# Designing an antibody Fv against bacterial large ribosomal subunit protein bL21

Target bL21: MFAIIETGGKQIKVEEGQEIFVEKLDVNEGDTFTFDKVLFVGGDSVKVGAPTVEGATVTATVNKQGRGKKITVFTYKRRKNSKRKKGHRQPYTKLTIDKINA

Starting Fv, numbered sequentially along each chain: VH: QVQLQQSGPGLVKPSQTLSLTCGISGDSINNVFSYWNWLRQSPSRGLEWLGRTWYYKSWSNDYAVSMKSRITINPDTSRNQFSLQLNSVTPEDTAVYYCARESVSLGDSGLTLDNVWGRGTLVTVSS VL: QSVLTQPPSASGTPGQRVTISCSGSSSLSDSFAVNWYQQVPGKPPKLLIYYNRGRPSGVSDRFSGSKSGTSASLAISGLQSEDEADYYCEAWDDSLKESVFGGGTKLTVL

Computed backbone of the complex, before any changes:
Amino acid sequence: MFAIIETGGKQIKVEEGQEIFVEKLDVNEGDTFTFDKVLFVGGDSVKVGAPTVEGATVTATVNKQGRGKKITVFTYKRRKNSKRKKGHRQPYTKLTIDKINA
Amino acid sequence: QVQLQQSGPGLVKPSQTLSLTCGISGDSINNVFSYWNWLRQSPSRGLEWLGRTWYYKSWSNDYAVSMKSRITINPDTSRNQFSLQLNSVTPEDTAVYYCARESVSLGDSGLTLDNVWGRGTLVTVSS
Amino acid sequence: QSVLTQPPSASGTPGQRVTISCSGSSSLSDSFAVNWYQQVPGKPPKLLIYYNRGRPSGVSDRFSGSKSGTSASLAISGLQSEDEADYYCEAWDDSLKESVFGGGTKLTVL
């Protein structure tokens, strides 16, 4: 069984036991988090949302809060040929999917 | 555009095995969003679901309880097709047989479920 | 065994709204989500409504579905002559892992 959830404006395919990375959630490491925007459930049970599958949820355990890979941004100064490097990492929440409740 | 092309004999003798094949164009049989069904329709029993096969990490089947002892549905990924085998047929198995694809489309504006049906194959079970 | 019951026939005149009912046995109550199909003579069934209310791409918004308890309805608004067909409800029985169809309703447009 798998589900498609919507979080952070993105659709993500998930299954029980899977580790996922989503846009940062306001949660603490070790918390249980519930995704309530389930768009589709597939596998041995098929349910399609209009727009969401009514009553369906996906529960997960928050593993960590972190930042993603650095995105290097170059800033050029007009006065000379100097280059300035600016690192930027996207915040994320890492979760383990515990159960798909359909 | 997804299309299903059915093939197989239209006449089967009692006690033998009914075998049909459904070819797929416009989709892959191992698409995790697609479910591959066999159904049949007769005047006496109406429209009946027989079973399905689908792929997620491995192949799975569900069969109608009434058919479980006699039915097999097999995917063939190399030929992009799936088959129906129904053993030990009787005249009560005479029907129009359909293959059908049930699939979800995932897009920017939301999810929809679509079905595509084959044209049907009349199978007559008679001596 | 799971059973879906439909009236054998229904009728209406062009422009009217018609409903077709589908009643499930109590064995389907936990998994009662209904699909609706239209079948024109000589053709395979066509999906009109999925999971009680969803509408596939290319299906007119004149077709709508609803559910209350173990009963489901297909509604056809602005009835047209091309709506004359057989209509089937279908539900998945999650305990038996099988799909069940209703007996069908013949819609006549007068």
């Amino acid at each position: 069984m798998f589900a498609i959830i919507e979080t952070g404006g993105k659709q993500i395919k998930v299954e029980e036991g899977q580790e996922i990375f989503v846009e940062k959630l306001d949660v603490n490491e070790g918390d249980t988090f519930t995704f309530d925007k389930v768009l589709f459930v597939g596998g041995d049970s098929v349910k399609v949302g209009a727009p969401t599958v009514e009553g369906a949820t996906v529960t997960a355990t928050v593993n960590k809060q972190g930042r993603g890979k650095k995105i290097t941004v170059f800033t050029y100064k007009r006065r000379k040929n100097s280059k300035r490097k600016k690192g930027h990492r996207q915040p994320y929440t890492k979760l383990t999917i515990d159960k798909i409740n359909a | 555009q997804v299309q299903l092309q059915q093939s197989g004999p239209g006449l089967v003798k009692p006690s033998q095995t009914l075998s049909l094949t459904c070819g797929i164009s416009g989709d892959s049989i191992n698409n995790v969003f697609s479910y591959w069904n066999w159904l049949r329709q007769s005047p006496s029993r109406g429209l009946e679901w027989l079973g399905r096969t689908w792929y997620y990490k491995s192949w799975s089947n569900d069969y109608a309880v009434s058919m479980k002892s006699r039915i097999t549905i097999n995917p063939d990924t190399s030929r992009n097709q799936f088959s129906l085998q129904l053993n030990s047929v009787t005249p009560e198995d005479t029907a129009v047989y359909y293959c059908a694809r049930e699939s979800v489309s995932l897009g920017d504006s939301g999810l929809t479920l679509d079905n595509v049906w084959g044209r049907g194959t009349l199978v007559t079970v008679s001596s | 065994q799971s059973v879906l019951t439909q009236p054998p026939s229904a009728s209406g005149t062009p422009g009217q709204r018609v409903t077709i009912s589908c009643s499930g046995s109590s064995s389907l109550s936990d998994s009662f989500a209904v699909n609706w199909y239209q079948q024109v003579p000589g053709k395979p069934p066509k999906l009109l409504i999925y999971y009680n209310r969803g509408r596939p791409s290319g299906v007119s918004d004149r077709f709508s579905g609803s559910k209350s308890g173990t009963s489901a309805s297909l509604a056809i608004s602005g009835l047209q002559s091309e709506d004359e067909a057989d209509y089937y409800c279908e539900a998945w029985d999650d305990s038996l892992k099988e799909s069940v169809f209703g007996g069908g309703t013949k819609l006549t447009v007068l």

All structures and outcomes here are computed rather than measured, with each effect judged from a predicted interface.

## Candidate 1

Problem: The starting Fv is the reference. What does VH Y35H/Y56S/L111V with VL G54Y do?

Solution: The modelled interface deteriorates. No reliable pose emerges. In the reference, VH Y35 hydrogen-bonds to the target's G43 backbone, VH Y56 contacts target F2 and E15, and VH L111 rests on target L39 and F40. Shrinking them could cost packing, but the added bulk at VL 54 is also a suspect.

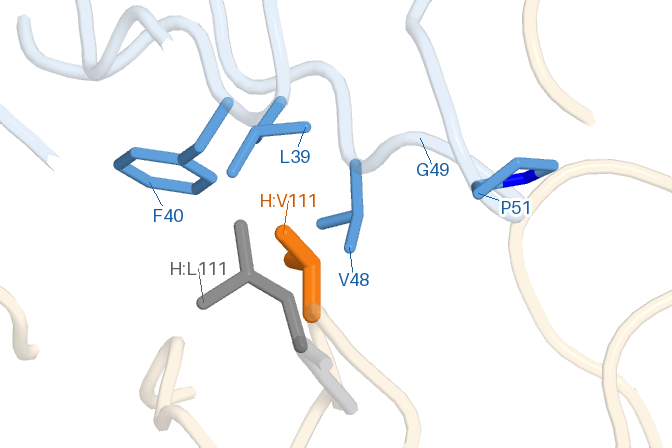
VH L111V, overlaid on the reference pose near target L39 and F40, with the old side chain gray, the new orange and target residues blue. Each close-up shows one of several predicted models, with close polar atoms joined by dashes; the description keeps to bonds found in a majority of the models.

## Candidate 2

Problem: How does VL G54H, in CDR-L2, fare alone?

Solution: The modelled interface deteriorates, and the pose becomes uncertain. The glycine only grazes target A50, so there may be too little room for a ring, which would also fit the earlier tyrosine.

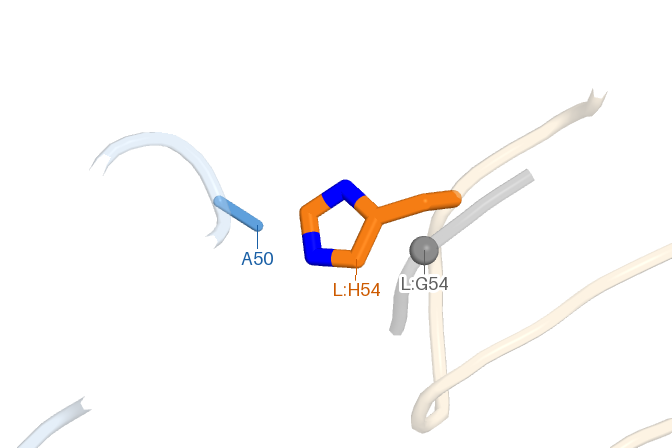
VL G54H beside target A50.

## Candidate 3

Problem: What follows from the framework substitution VL Y50D?

Solution: The modelled interface deteriorates here, leaving no dependable pose. The tyrosine lies against target V48, and a short, charged aspartate is probably a poor partner for that nonpolar side chain.

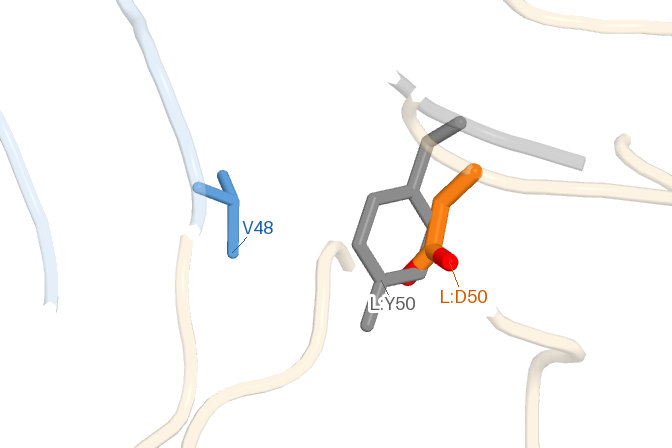
VL Y50D, overlaid on the reference pose near target V48.

## Candidate 4

Problem: What is the effect of VH E102L with VL S31D/P56L?

Solution: The modelled interface improves, making this the reference. None of the new residues steadily touches the target, though VL K97 gains a hydrogen bond to target S45. Removing the VH E102 charge from beside nonpolar target V46 may help, but no substitution is tested alone.

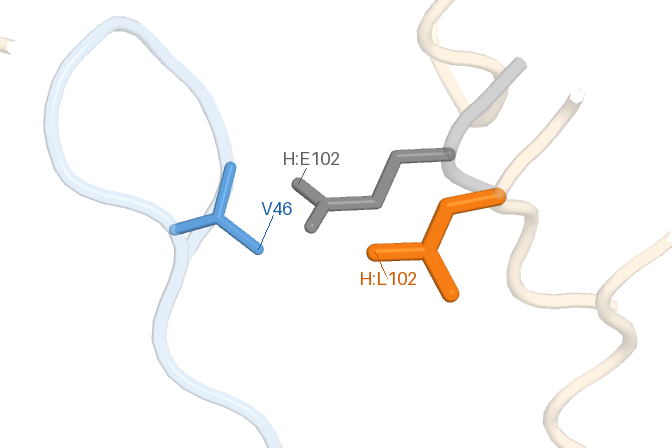
VH E102L near target V46.

## Candidate 5

Problem: How does VH F33W/Y56F with VL Y50I/G54A compare?

Solution: The modelled interface improves, and all four substitutions carry forward. In CDR-H1, the larger VH W33 ring keeps target F2 and I4 and also reaches K13. VH F56 gives up the hydrogen bond to target E15 but packs against it, along with M1 and F2.

VL I50 preserves the contact with target V48, which VL A54 now joins. A methyl group apparently fits at VL 54 where rings may not. Broader nonpolar packing is a plausible explanation, though credit belongs to the set.

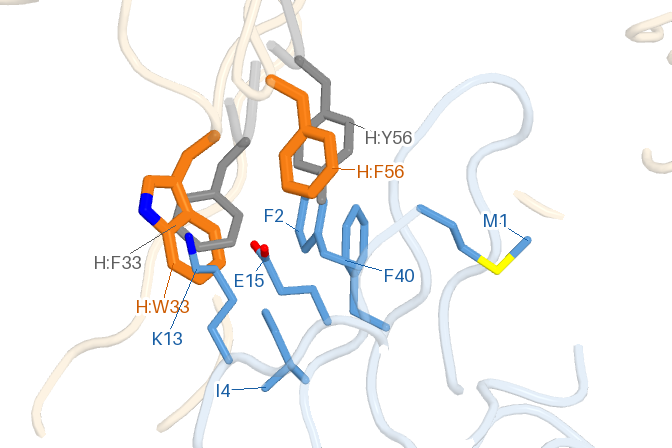
VH Y56F and F33W with target M1, F2, I4, K13, E15 and F40.

## Candidate 6

Problem: What does VH S34Q, in CDR-H1, do?

Solution: With glutamine the modelled interface improves, giving a new reference. Neither residue has a lasting target contact, so the contacts leave this gain unexplained.

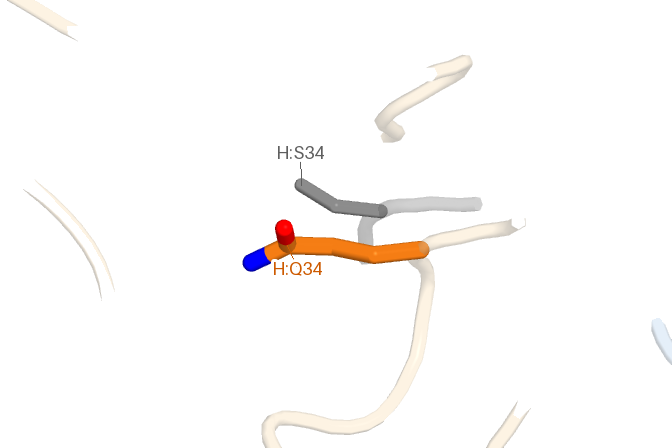
VH S34Q, with no target residue close enough to draw.

## Candidate 7

Problem: How does VL D94S, in CDR-L3, fare?

Solution: The modelled interface improves, and serine stays in the reference. The aspartate hydrogen-bonds to target S45, whereas serine merely brushes it. Shedding a negative charge near the loop bearing target D44 may be worth more than that bond.

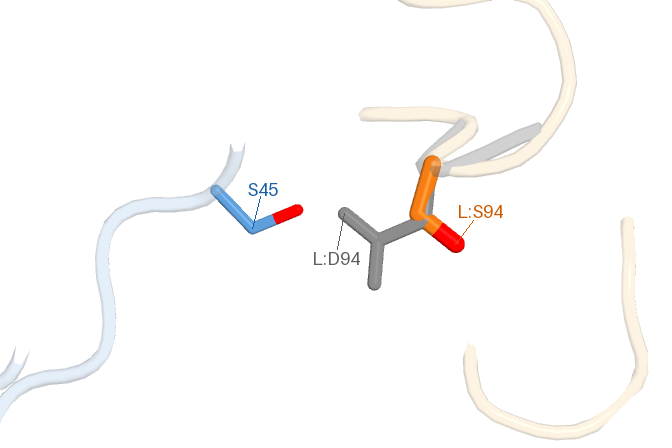
VL D94S beside target S45.

## Candidate 8

Problem: What happens with VH W33F/F56Y and VL D31G/I50Y?

Solution: The modelled interface deteriorates sharply. In the current reference VH W33 spans target F2, A3, I4, K13 and F40, while phenylalanine retains only F2. VH L106 also loses target K13, and VL A54 loses target V48.

VH Y56 adds hydrogen bonds to target E15 and the M1 backbone, and VL Y50 adds target V46, but these do not compensate. The lost tryptophan packing is a likely contributor, though it is not isolated.

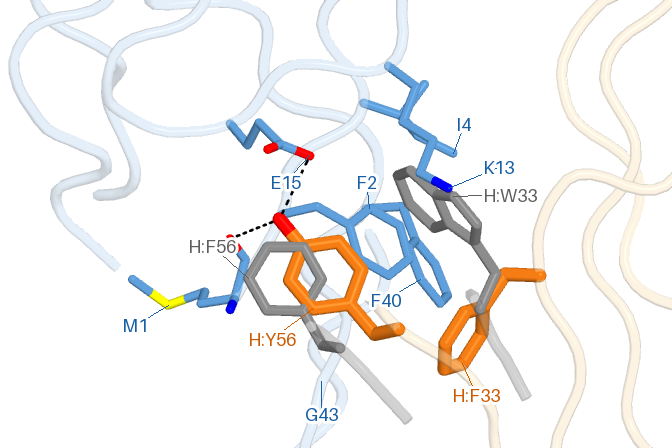
VH W33F and F56Y with target M1, F2, I4, K13, E15 and F40.

## Candidate 9

Problem: What comes of VH F56I/V104T with VL Y51F?

Solution: The modelled interface deteriorates greatly, and no trustworthy pose remains. The substitutions remove the VH ring against target M1, F2 and E15, put a polar group where VH V104 meets target F40, and take the hydroxyl from VL Y51 beside target K47 and V48. Any of these could matter.

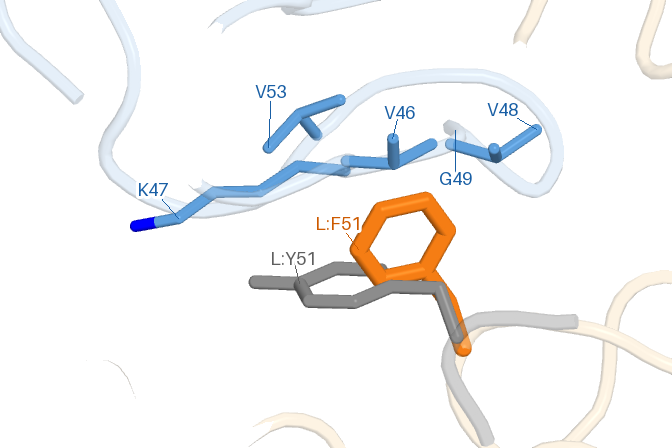
VL Y51F, overlaid on the reference pose near target K47, V48 and V53.

## Candidate 10

Problem: How does VH F56W with VL Y51H/R53I compare?

Solution: The modelled interface deteriorates by a wide margin. VH W56 loses target M1, while VH W33 and L106 lose target A3 and K13, respectively. VL I53 still touches target A50 but cannot reproduce arginine's hydrogen bond to its backbone. VL H51 gains a bond to the target's V48 backbone, evidently too little to offset the other changes.

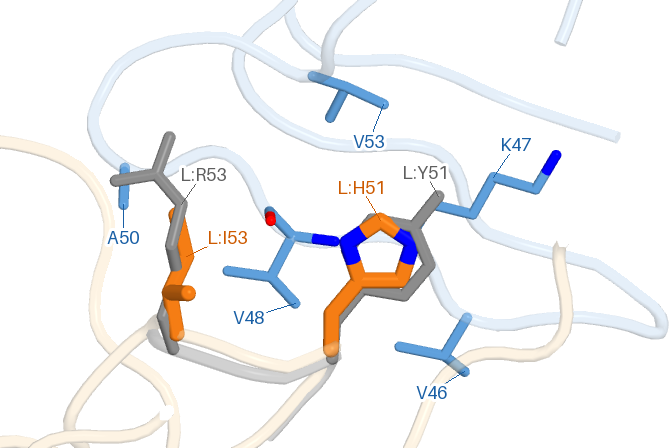
VL Y51H and R53I with target K47, V48 and A50.

## Candidate 11

Problem: What is the effect of VH Y35T/R52K/L106R/G110A?

Solution: The modelled interface deteriorates severely, with no convincing pose. VH Y35 and R52 hydrogen-bond to the backbone of target G43 and D44, and their replacements may lack the reach or geometry. VH L106 lies along target Q11, I12 and K13, where arginine could be repelled by the lysine. Alanine at VH 110 adds bulk near target Q11. These effects cannot be separated.

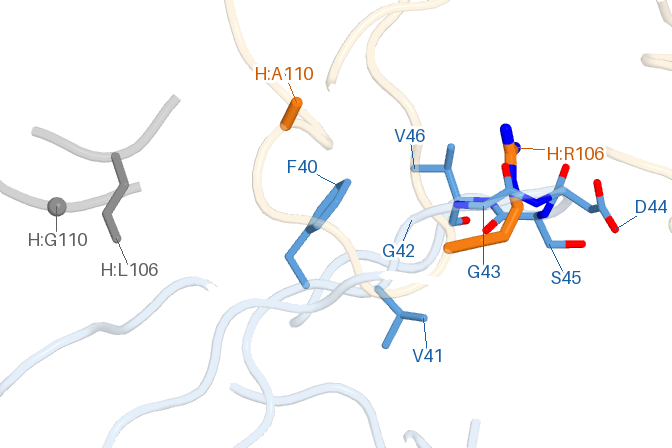
VH L106R and G110A, overlaid on the reference pose, with target F40 through V46.

## Candidate 12

Problem: What does VH G110D/L111F with VL Y51P do?

Solution: Deterioration of the modelled interface is large, and the pose is unresolved. VH L111 nestles against target I4, L39 and F40 while its backbone hydrogen-bonds to target Q11. A ring there and a neighboring aspartate may crowd the site. Proline also removes the VL ring against target K47 and V48.

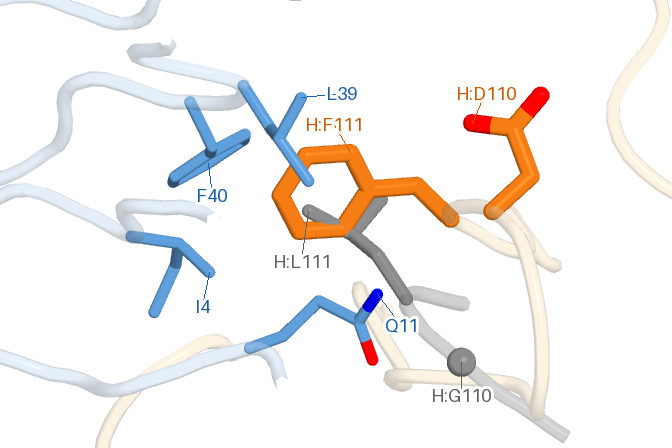
VH L111F and G110D with target I4, Q11, L39 and F40.

## Candidate 13

Problem: How does VH N115H, in CDR-H3, fare?

Solution: The modelled interface is essentially unchanged, so the reference keeps asparagine. Neither side chain consistently meets the target, which fits the neutral result.

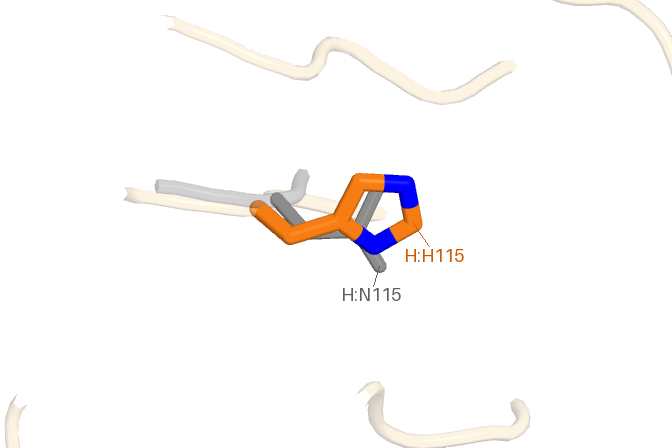
VH N115H, with no target residue close enough to draw.

## Candidate 14

Problem: What follows from VH F56Y/K57D/L111I with VL Y51F?

Solution: The modelled interface deteriorates markedly. VH I111 keeps the nonpolar contacts but loses the backbone hydrogen bond to target Q11. VH D57 loses lysine's light contact with target E15 and E16, and may repel them. VH Y56 trades target M1 for a hydrogen bond to E15, while VL F51 adds target V53. No single cause is established.

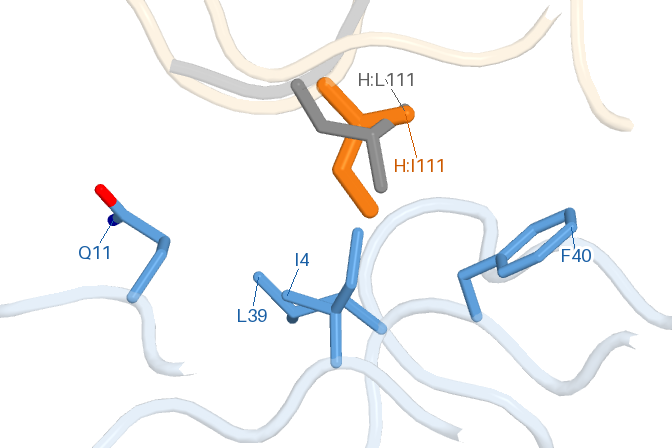
VH L111I with target I4, Q11, L39 and F40.

## Candidate 15

Problem: What happens with VH F56G/L106I and VL R53P?

Solution: The modelled interface deteriorates steeply. Glycine at VH 56 abandons target M1, F2 and E15. VH I106 keeps target Q11 but exchanges I12 and K13 for I4, and VL P53 loses the hydrogen bond to the target's A50 backbone. VH W33 also loses target A3 and F40. Together these losses probably outweigh the new packing of VH Y35 on target G43.

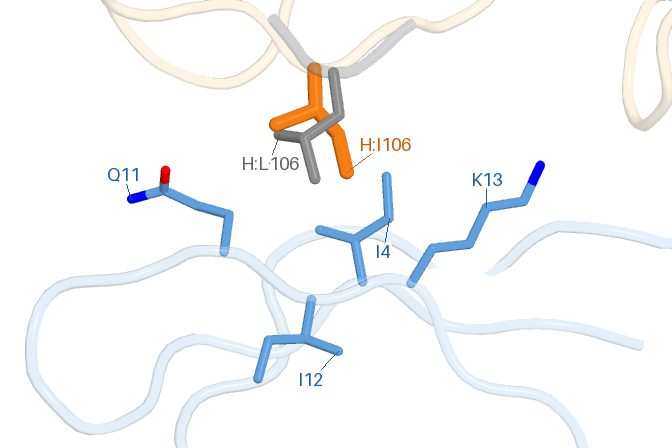
VH L106I with target I4, Q11, I12 and K13.

## What the predictions favor against bL21

The best design is candidate 7, carrying VH F33W/S34Q/Y56F/E102L and VL S31D/Y50I/G54A/P56L/D94S. Its modelled interface is confidently predicted and improves greatly on the start.

Final sequence: VH: QVQLQQSGPGLVKPSQTLSLTCGISGDSINNVWQYWNWLRQSPSRGLEWLGRTWYFKSWSNDYAVSMKSRITINPDTSRNQFSLQLNSVTPEDTAVYYCARLSVSLGDSGLTLDNVWGRGTLVTVSS VL: QSVLTQPPSASGTPGQRVTISCSGSSSLSDDFAVNWYQQVPGKPPKLLIIYNRARLSGVSDRFSGSKSGTSASLAISGLQSEDEADYYCEAWDSSLKESVFGGGTKLTVL

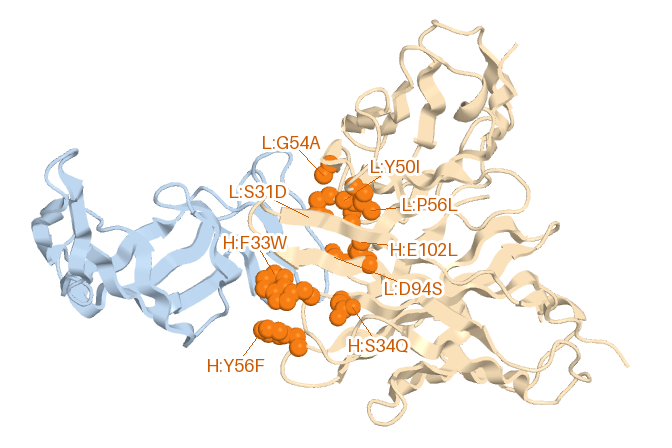
The final complex, with the target pale blue, the binder pale orange and side chains that differ from the start as orange spheres.

The predictions favor broad nonpolar coverage of the target's strands around F2, I4, L39 and F40. That means a large ring at VH W33, a phenyl ring at VH F56, and aliphatic side chains at VH V104, L106 and L111. Target V48 suits a nonpolar cluster of VH L113 and VL I50, Y51 and the small A54.

Polar contacts secure the target's loops. VH Y35 and R52 and VL R53 hydrogen-bond to its backbone at G43, D44 and A50, respectively. VH W54 and VL W92 pack on target D44, and VL K97 forms a salt bridge with it. Most of these preferences rest on contacts and grouped substitutions, so they remain tentative.

Single substitutions give firmer evidence. The predictions favor glutamine over serine at VH 34 and serine over aspartate at VL 94, and they advise against aspartate at VL 50 and bulky histidine at VL 54. Grouped results also caution against giving up established packing for an extra hydrogen bond.